The target is isoform 4 of the dual specificity protein phosphatase CDC14A: MAAESGELIGACEFMKDRLYFATLRNRPKSTVNTHYFSIDEELVYENFYADFGPLNLAMVYRYCCKLNKKLKSYSLSRKKIVHYTCFDQRKRANAAFLIGAYAVIYLKKTPEEAYRALLSGSNPPYLPFRDASFGNCTYNLTILDCLQGIRKGLQHGFFDFETFDVDEYEHYEVILFTPLKPTFLISKSIM

The starting design is a minibinder of 84 residues: MSEEELAQIRRGYRSFAQGFFFIVLSGKDKEKKKKALKIMRKNLDEVIPYVEKLVEENPDNEELKQLFSGLQKLRAVVDFMLSQ

Modelled complex:
Amino acid sequence: MAAESGELIGACEFMKDRLYFATLRNRPKSTVNTHYFSIDEELVYENFYADFGPLNLAMVYRYCCKLNKKLKSYSLSRKKIVHYTCFDQRKRANAAFLIGAYAVIYLKKTPEEAYRALLSGSNPPYLPFRDASFGNCTYNLTILDCLQGIRKGLQHGFFDFETFDVDEYEHYEVILFTPLKPTFLISKSIM
Amino acid sequence: MSEEELAQIRRGYRSFAQGFFFIVLSGKDKEKKKKALKIMRKNLDEVIPYVEKLVEENPDNEELKQLFSGLQKLRAVVDFMLSQ
Repeated sequence: MAAESGELIGACEFMKDRLYFATLRNRPKSTVNTHYFSIDEELVYENFYADFGPLNLAMVYRYCCKLNKKLKSYSLSRKKIVHYTCFDQRKRANAAFLIGAYAVIYLKKTPEEAYRALLSGSNPPYLPFRDASFGNCTYNLTILDCLQGIRKGLQHGFFDFETFDVDEYEHYEVILFTPLKPTFLISKSIM
Repeated sequence: MSEEELAQIRRGYRSFAQGFFFIVLSGKDKEKKKKALKIMRKNLDEVIPYVEKLVEENPDNEELKQLFSGLQKLRAVVDFMLSQ
């Protein structure tokens, strides 16, 4: 259900009266009743060519830590928390992926439920993620595809945010080409 | 080689690795996953020789050698997944 106050008209509701996602034209100011935040300038995808996301697991982890801290904060306990983004299609797709992933990991939503929440309200469609190809040979991953990947990775134990080590993850991503445990590569059930 | 050029190679490797993760784990059916992996294989086959030449031209750059090795390993894993 979309929020009904001011710049929250058409916002996506993730926790009733508590957590929202909004696409806004202007940078909002937080009020006594509403805390706004954005990660658009903090968690930035660094493209190879025309690719623009999704953000990696370390960035998903950092986002989840940031949001959990805000939800547990005494000073924010009586406020609505709004993750906002801009109309830049690339930034917006990544921002939506982050809060969708949060919903799957911490709010125990299915990928489909989280994606439905992202489509609620008066929100423009989300640009699918493009791969790192040169030229015309591309495939696309939707936000839903990526959320299903997050859920499957959790279900198979390929990562665990209870014991996640950002430095170890970033080390393995650079050194071993894969951010995942070796068991990922031998499991035929993943395909 | 410039720091910017090395950073671009690093970003390419990370993008390919993340793409592999999400293609394999996505909700797409097996045939769509295979189609996406074939596209990734073609793209890797375009990038790997370029990075190989850079390694030959910059033999003391350890990070570049690690990125090249990572791309080669990913390329091999893509073949393995496609053979299933």

The binder's first helix lies across a site that includes the target's loops around Pro54 and Tyr139 and its helix bearing Cys146 and Ile150. The other two binder helices add contacts nearby. All structures and outcomes here come from computation, not measurement. Each mutant is built on, and compared with, the best design so far, the incumbent.

Are glutamine 18 to threonine and glycine 19 to tryptophan likely to make the binder stickier? Yes, the prediction is much stickier. In helix 1, Gly19 hardly reaches the target, whereas Trp19 packs against its Pro54, Phe129 to Asp131 and Tyr139 to Leu141, and hydrogen bonds to the Gly53 backbone. Thr18 keeps glutamine's contact with the target's Asn56 but loses its bond to the Pro54 backbone. Filling empty space plausibly helps, though the two effects can't be separated. Both mutations carry forward.

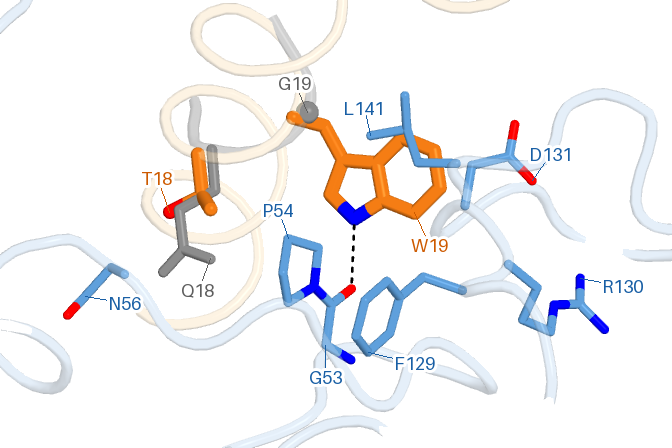
Glycine 19 to tryptophan and glutamine 18 to threonine, with old side chains gray, new ones orange and target residues such as Pro54, Asn56 and Phe129 blue. In every panel, a dashed line is a polar contact in that particular model; the text counts only contacts that most of the models share.

Is a mutant with arginine 11 to asparagine and alanine 17 to asparagine worth synthesizing for tighter binding? Likely so, as predicted binding improves. In helix 1, Asn11 retains arginine's contacts with the target's Glu46 and Asn47 but leaves Phe48, which the binder's Val47 now meets. Asn17, like alanine, only grazes the target near Glu173. These contacts don't clearly explain the gain. Both mutations join the incumbent.

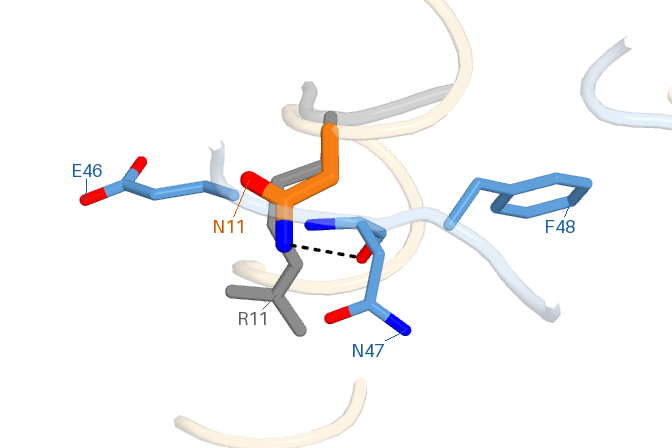
Arginine 11 to asparagine, beside the target's Glu46, Asn47 and Phe48.

Do arginine 14 to serine and phenylalanine 22 to leucine compromise binding? Yes, severely, in the prediction. Position 14 trades a salt bridge with the target's Glu46 for a hydrogen bond to Glu173. Further along helix 1, Phe22 sits in a hydrophobic pocket formed by the target's Pro54, Phe97, Cys146 and Ile150. Leucine picks up Leu141 but misses Phe97 and Ile150, suggesting it is too short.

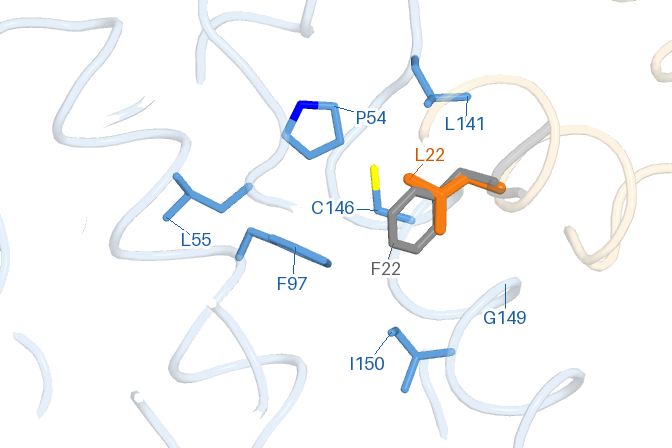
Phenylalanine 22 to leucine, among the target's Pro54, Phe97, Cys146 and Ile150.

Would asparagine 11 to aspartate with tryptophan 19 to arginine make a stronger or a weaker candidate? Much weaker, it seems. Asp11 drops the bond to the target's Asn47 backbone and puts a negative charge beside Glu46, whose salt bridge with the binder's Arg14 disappears. Arg19 hydrogen bonds to the target's backbone at Phe129, Arg130 and Tyr139 but gives up much of tryptophan's packing. Either charge repulsion or lost packing could be responsible.

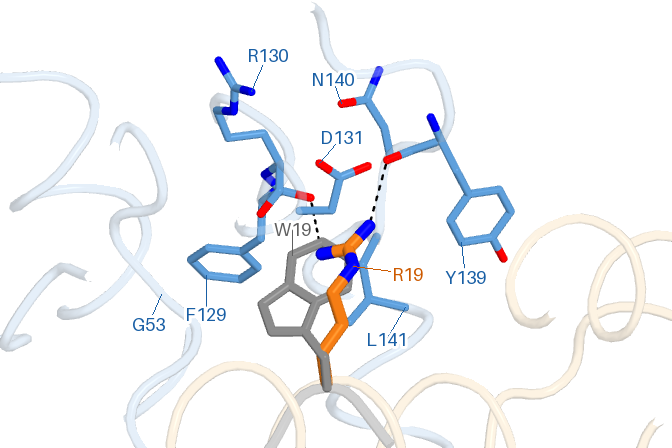
Tryptophan 19 to arginine, near the target's Phe129, Arg130 and Tyr139.

Are tyrosine 13 to phenylalanine and phenylalanine 22 to leucine likely to make the binder stickier? No, it is predicted to be far less sticky. Without tyrosine's hydroxyl, position 13 in helix 1 loses its bonds to the target's backbone at Glu173 and Val174, and also leaves Tyr172. Leu22 again falls short of the target's Phe97 and Ile150. Its poor showing with different partners casts suspicion on the leucine.

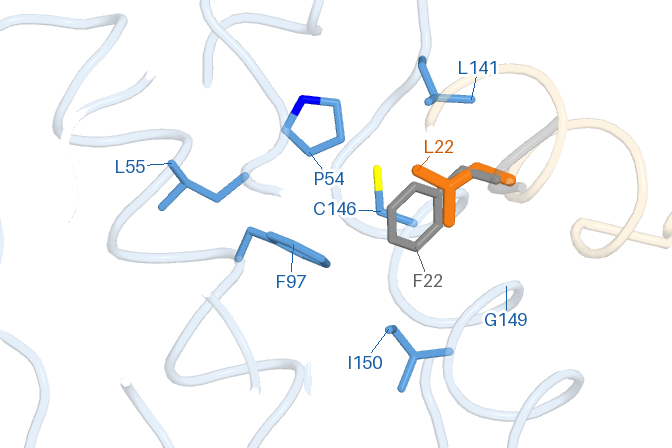
Phenylalanine 22 to leucine, with the target's Phe97, Leu141 and Ile150.

Is asparagine 17 to serine with lysine 32 to glutamate worth making? Probably not, since computed binding is about the same. Ser17 merely brushes the target's Glu173. In helix 2, Lys32 only skims the target's Tyr139, and glutamate finds no lasting contact. Neither original side chain seems to have much to lose, and the incumbent stays.

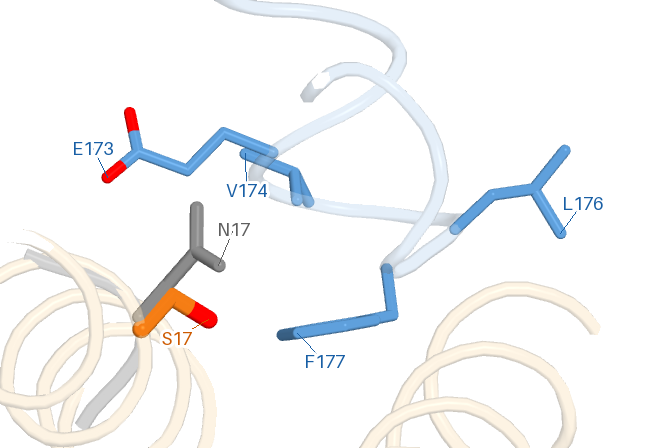
Asparagine 17 to serine, near the target's Glu173, Val174 and Leu176.

Does binding suffer with phenylalanine 22 to asparagine and glutamate 63 to arginine? Yes, predicted binding falls sharply. Small, polar Asn22 touches only the target's Leu141 and Cys146, probably a poor match for an oily pocket. In helix 3, Glu63 packs against and hydrogen bonds to the target's Tyr172, while arginine makes no stable contact.

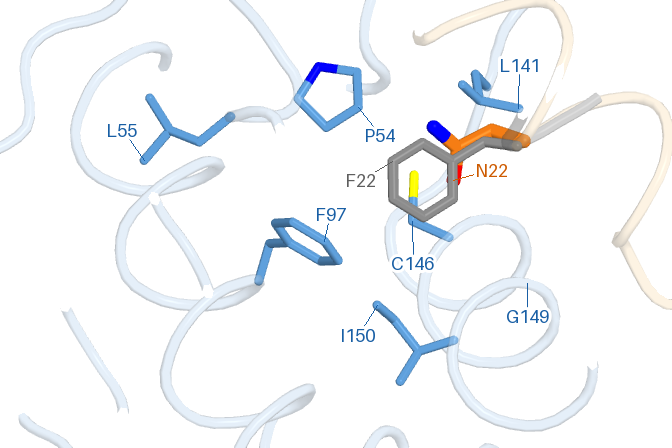
Phenylalanine 22 to asparagine, among the target's Phe97, Leu141 and Cys146.

Do serine 26 to phenylalanine and lysine 30 to arginine give a stronger or a weaker candidate? Weaker, it appears. In the loop after helix 1, Ser26 rests on the target's Asp145, and phenylalanine adds Tyr139 and Leu141. But the binder shifts, and its Ser15 loses a bond to the target's Asp51, so the ring may fit only by displacing its neighbors. In helix 2, Arg30 loses lysine's faint contact with the target's Met191.

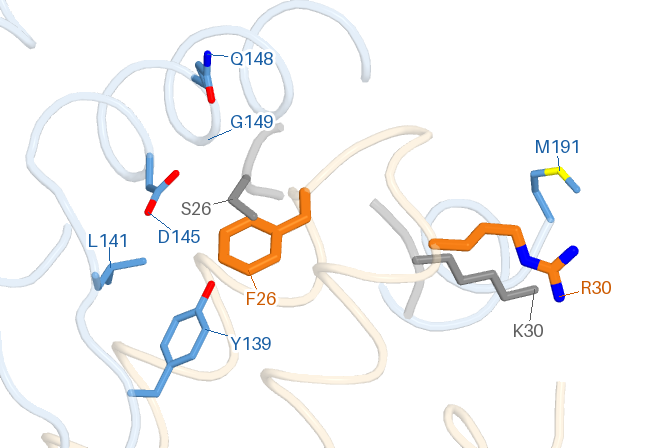
Serine 26 to phenylalanine and lysine 30 to arginine, with the target's Tyr139, Asp145 and Met191.

Should serine 26 to glutamate and lysine 33 to tyrosine make the binder stickier? No, the model has it much less sticky. Glu26 brings a like charge up to the target's Asp145. In helix 2, Lys33 bonds to the target's Ile190 backbone and packs on Met191, despite lying near the positive Lys152. Tyrosine gives up these contacts and just grazes Lys188. The binder's Val24 also loses both Ile190 and Met191, so the target's tail may be held more loosely.

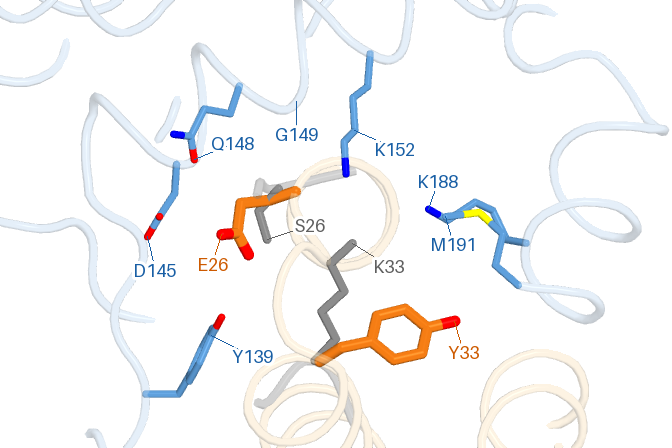
Serine 26 to glutamate and lysine 33 to tyrosine, with the target's Asp145, Lys152 and Met191.

Is tyrosine 13 to asparagine with phenylalanine 80 to histidine worth synthesizing? Probably not, as predicted binding hardly moves. Asn13 leaves the target's Tyr172 and Glu173 but keeps a backbone bond to Val174, which the binder's Arg10 and Leu67 now touch too, perhaps compensating. Position 80 in helix 3 is peripheral with either ring. The incumbent stands.

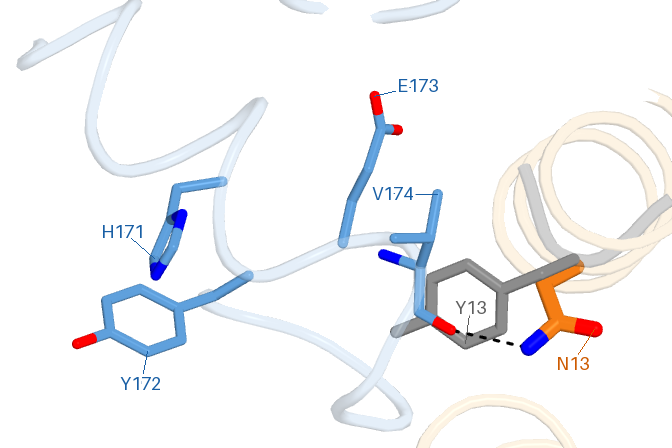
Tyrosine 13 to asparagine, beside the target's Tyr172, Glu173 and Val174.

Do leucine 25 to isoleucine and isoleucine 39 to arginine compromise binding? Yes, the computed binding is weaker. Ending helix 1, Ile25 keeps leucine's contacts with the target's Gly149, Lys152 and Phe158, swaps Ile190 for Phe184 and adds a bond to Lys152 through its backbone. In helix 2, position 39 goes from packing on the target's Thr138 to bonding with it and Ser133, plus a salt bridge to Asp131. Losses elsewhere may outweigh these gains, as the binder's Ser26 and Gly27 let go of the target's Asp145 and Gln148.

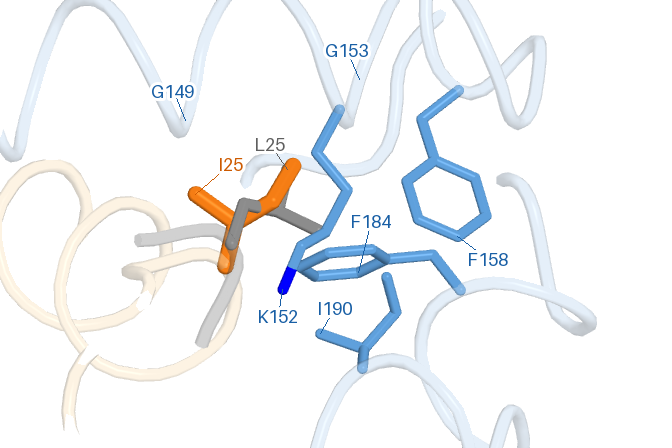
Leucine 25 to isoleucine, among the target's Gly149, Lys152, Phe158 and Ile190.

Would phenylalanine 22 to valine with isoleucine 39 to valine be a stronger or a weaker candidate? Far weaker, by the prediction. Val22 touches the target's Leu141, Asp145 and Cys146 but not Pro54, Phe97 or Ile150, suggesting that hydrophobicity without reach is not enough. Position 39 moves from the target's Thr138 to Tyr139.

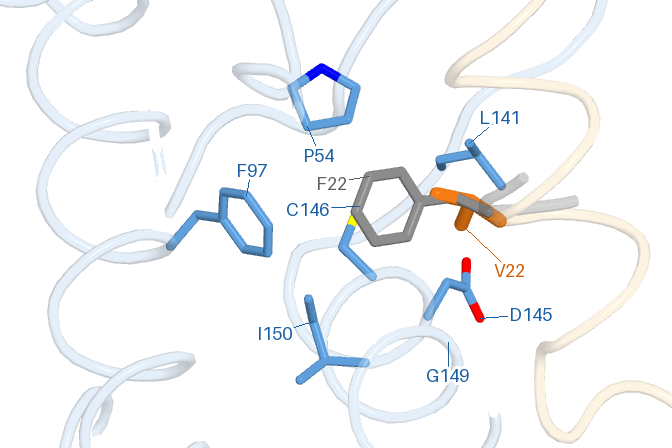
Phenylalanine 22 to valine, with the target's Phe97, Leu141, Asp145 and Cys146.

Are tyrosine 13 to phenylalanine and phenylalanine 21 to histidine likely to add stickiness? No, the mutant is likely less sticky. Phe13 again lacks the bonds to the target's backbone. In helix 1, Phe21 packs against the target's Leu57, Phe159, Leu176 and Phe177, while histidine instead bonds to Thr178 and meets Pro179, Leu180 and Phe184. A polar ring may suit that hydrophobic patch less well.

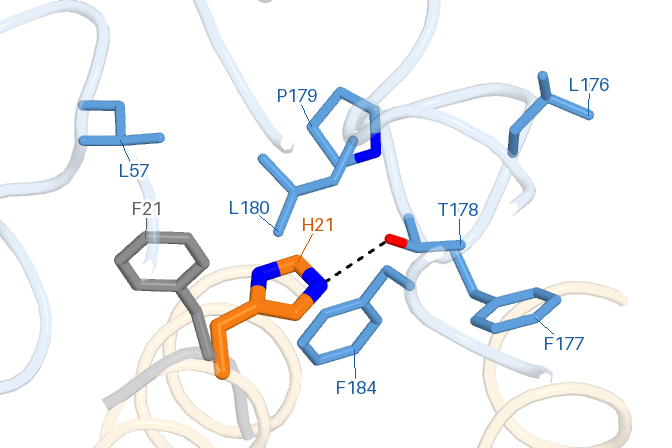
Phenylalanine 21 to histidine, near the target's Leu57, Phe177, Thr178 and Phe184.

Is tryptophan 19 to aspartate with lysine 32 to tyrosine worth making for tighter binding? Probably not, because modelled binding is roughly unchanged. Asp19 replaces tryptophan's broad packing with just a hydrogen bond to the target's Tyr139. However, Tyr32 now packs on Tyr139 and bonds to the Asn140 backbone, and the binder's Phe16 gains the target's Phe48 and Ala132. These contacts may offset the loss, so tryptophan is apparently not indispensable. Neither mutation is kept.

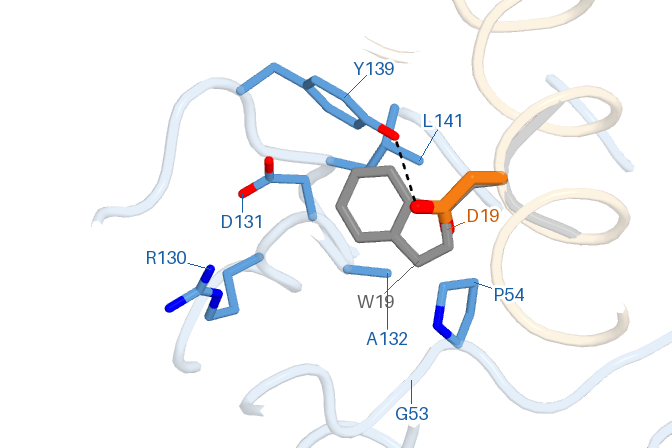
Tryptophan 19 to aspartate, near the target's Pro54, Asp131 and Tyr139.

Do phenylalanine 22 to isoleucine and lysine 33 to methionine compromise binding? Yes, the predicted loss is large. Like leucine, Ile22 reaches the target's Pro54, Leu141 and Cys146 but misses Phe97 and Ile150. Met33 holds none of lysine's contacts with the target's tail, and the binder shifts position. Both changes may contribute.

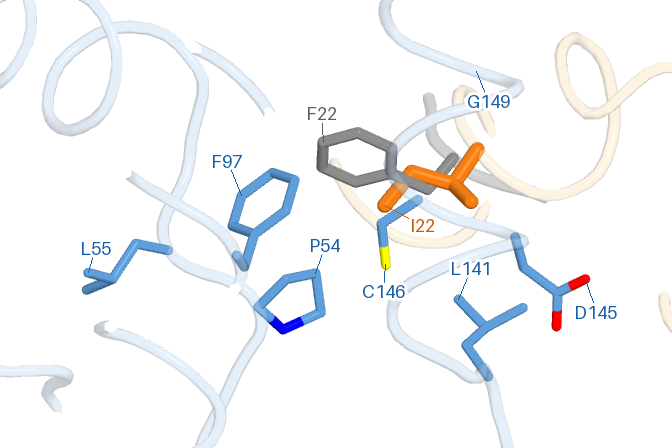
Phenylalanine 22 to isoleucine, among the target's Pro54, Phe97, Leu141 and Cys146.

The best design is the second mutant, carrying Asn11, Asn17, Thr18 and Trp19. It has a confidently modelled interface and is predicted to bind far better than the start: MSEEELAQIRNGYRSFNTWFFFIVLSGKDKEKKKKALKIMRKNLDEVIPYVEKLVEENPDNEELKQLFSGLQKLRAVVDFMLSQ

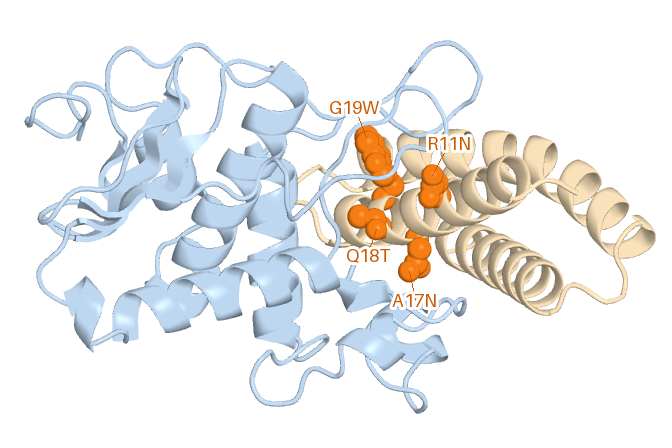
The final complex, with the target pale blue, the binder pale orange and side chains that differ from the start as orange spheres.

Since mutations came in pairs, lessons about single positions are inferences. The predictions favor an interface carried by helix 1, above all by an aromatic ring at binder position 22 that reaches the target's Phe97 and Ile150. Every mutant with a smaller residue there fares far worse. They also favor keeping the hydrophobic Phe21 and Leu25, and engaging the target's loop around Tyr139, through Trp19 or, about equally well, Asp19 paired with Tyr32.

Around that core, the predictions favor a neutral asparagine at binder position 11, a hydrogen bonding side chain at 13, a small serine at 26 and a lysine at 33 to hold the target's tail. Positions 17 and 80 look tolerant. They argue against acidic side chains beside the target's Glu46 or Asp145, and against new contacts that come at the cost of established ones.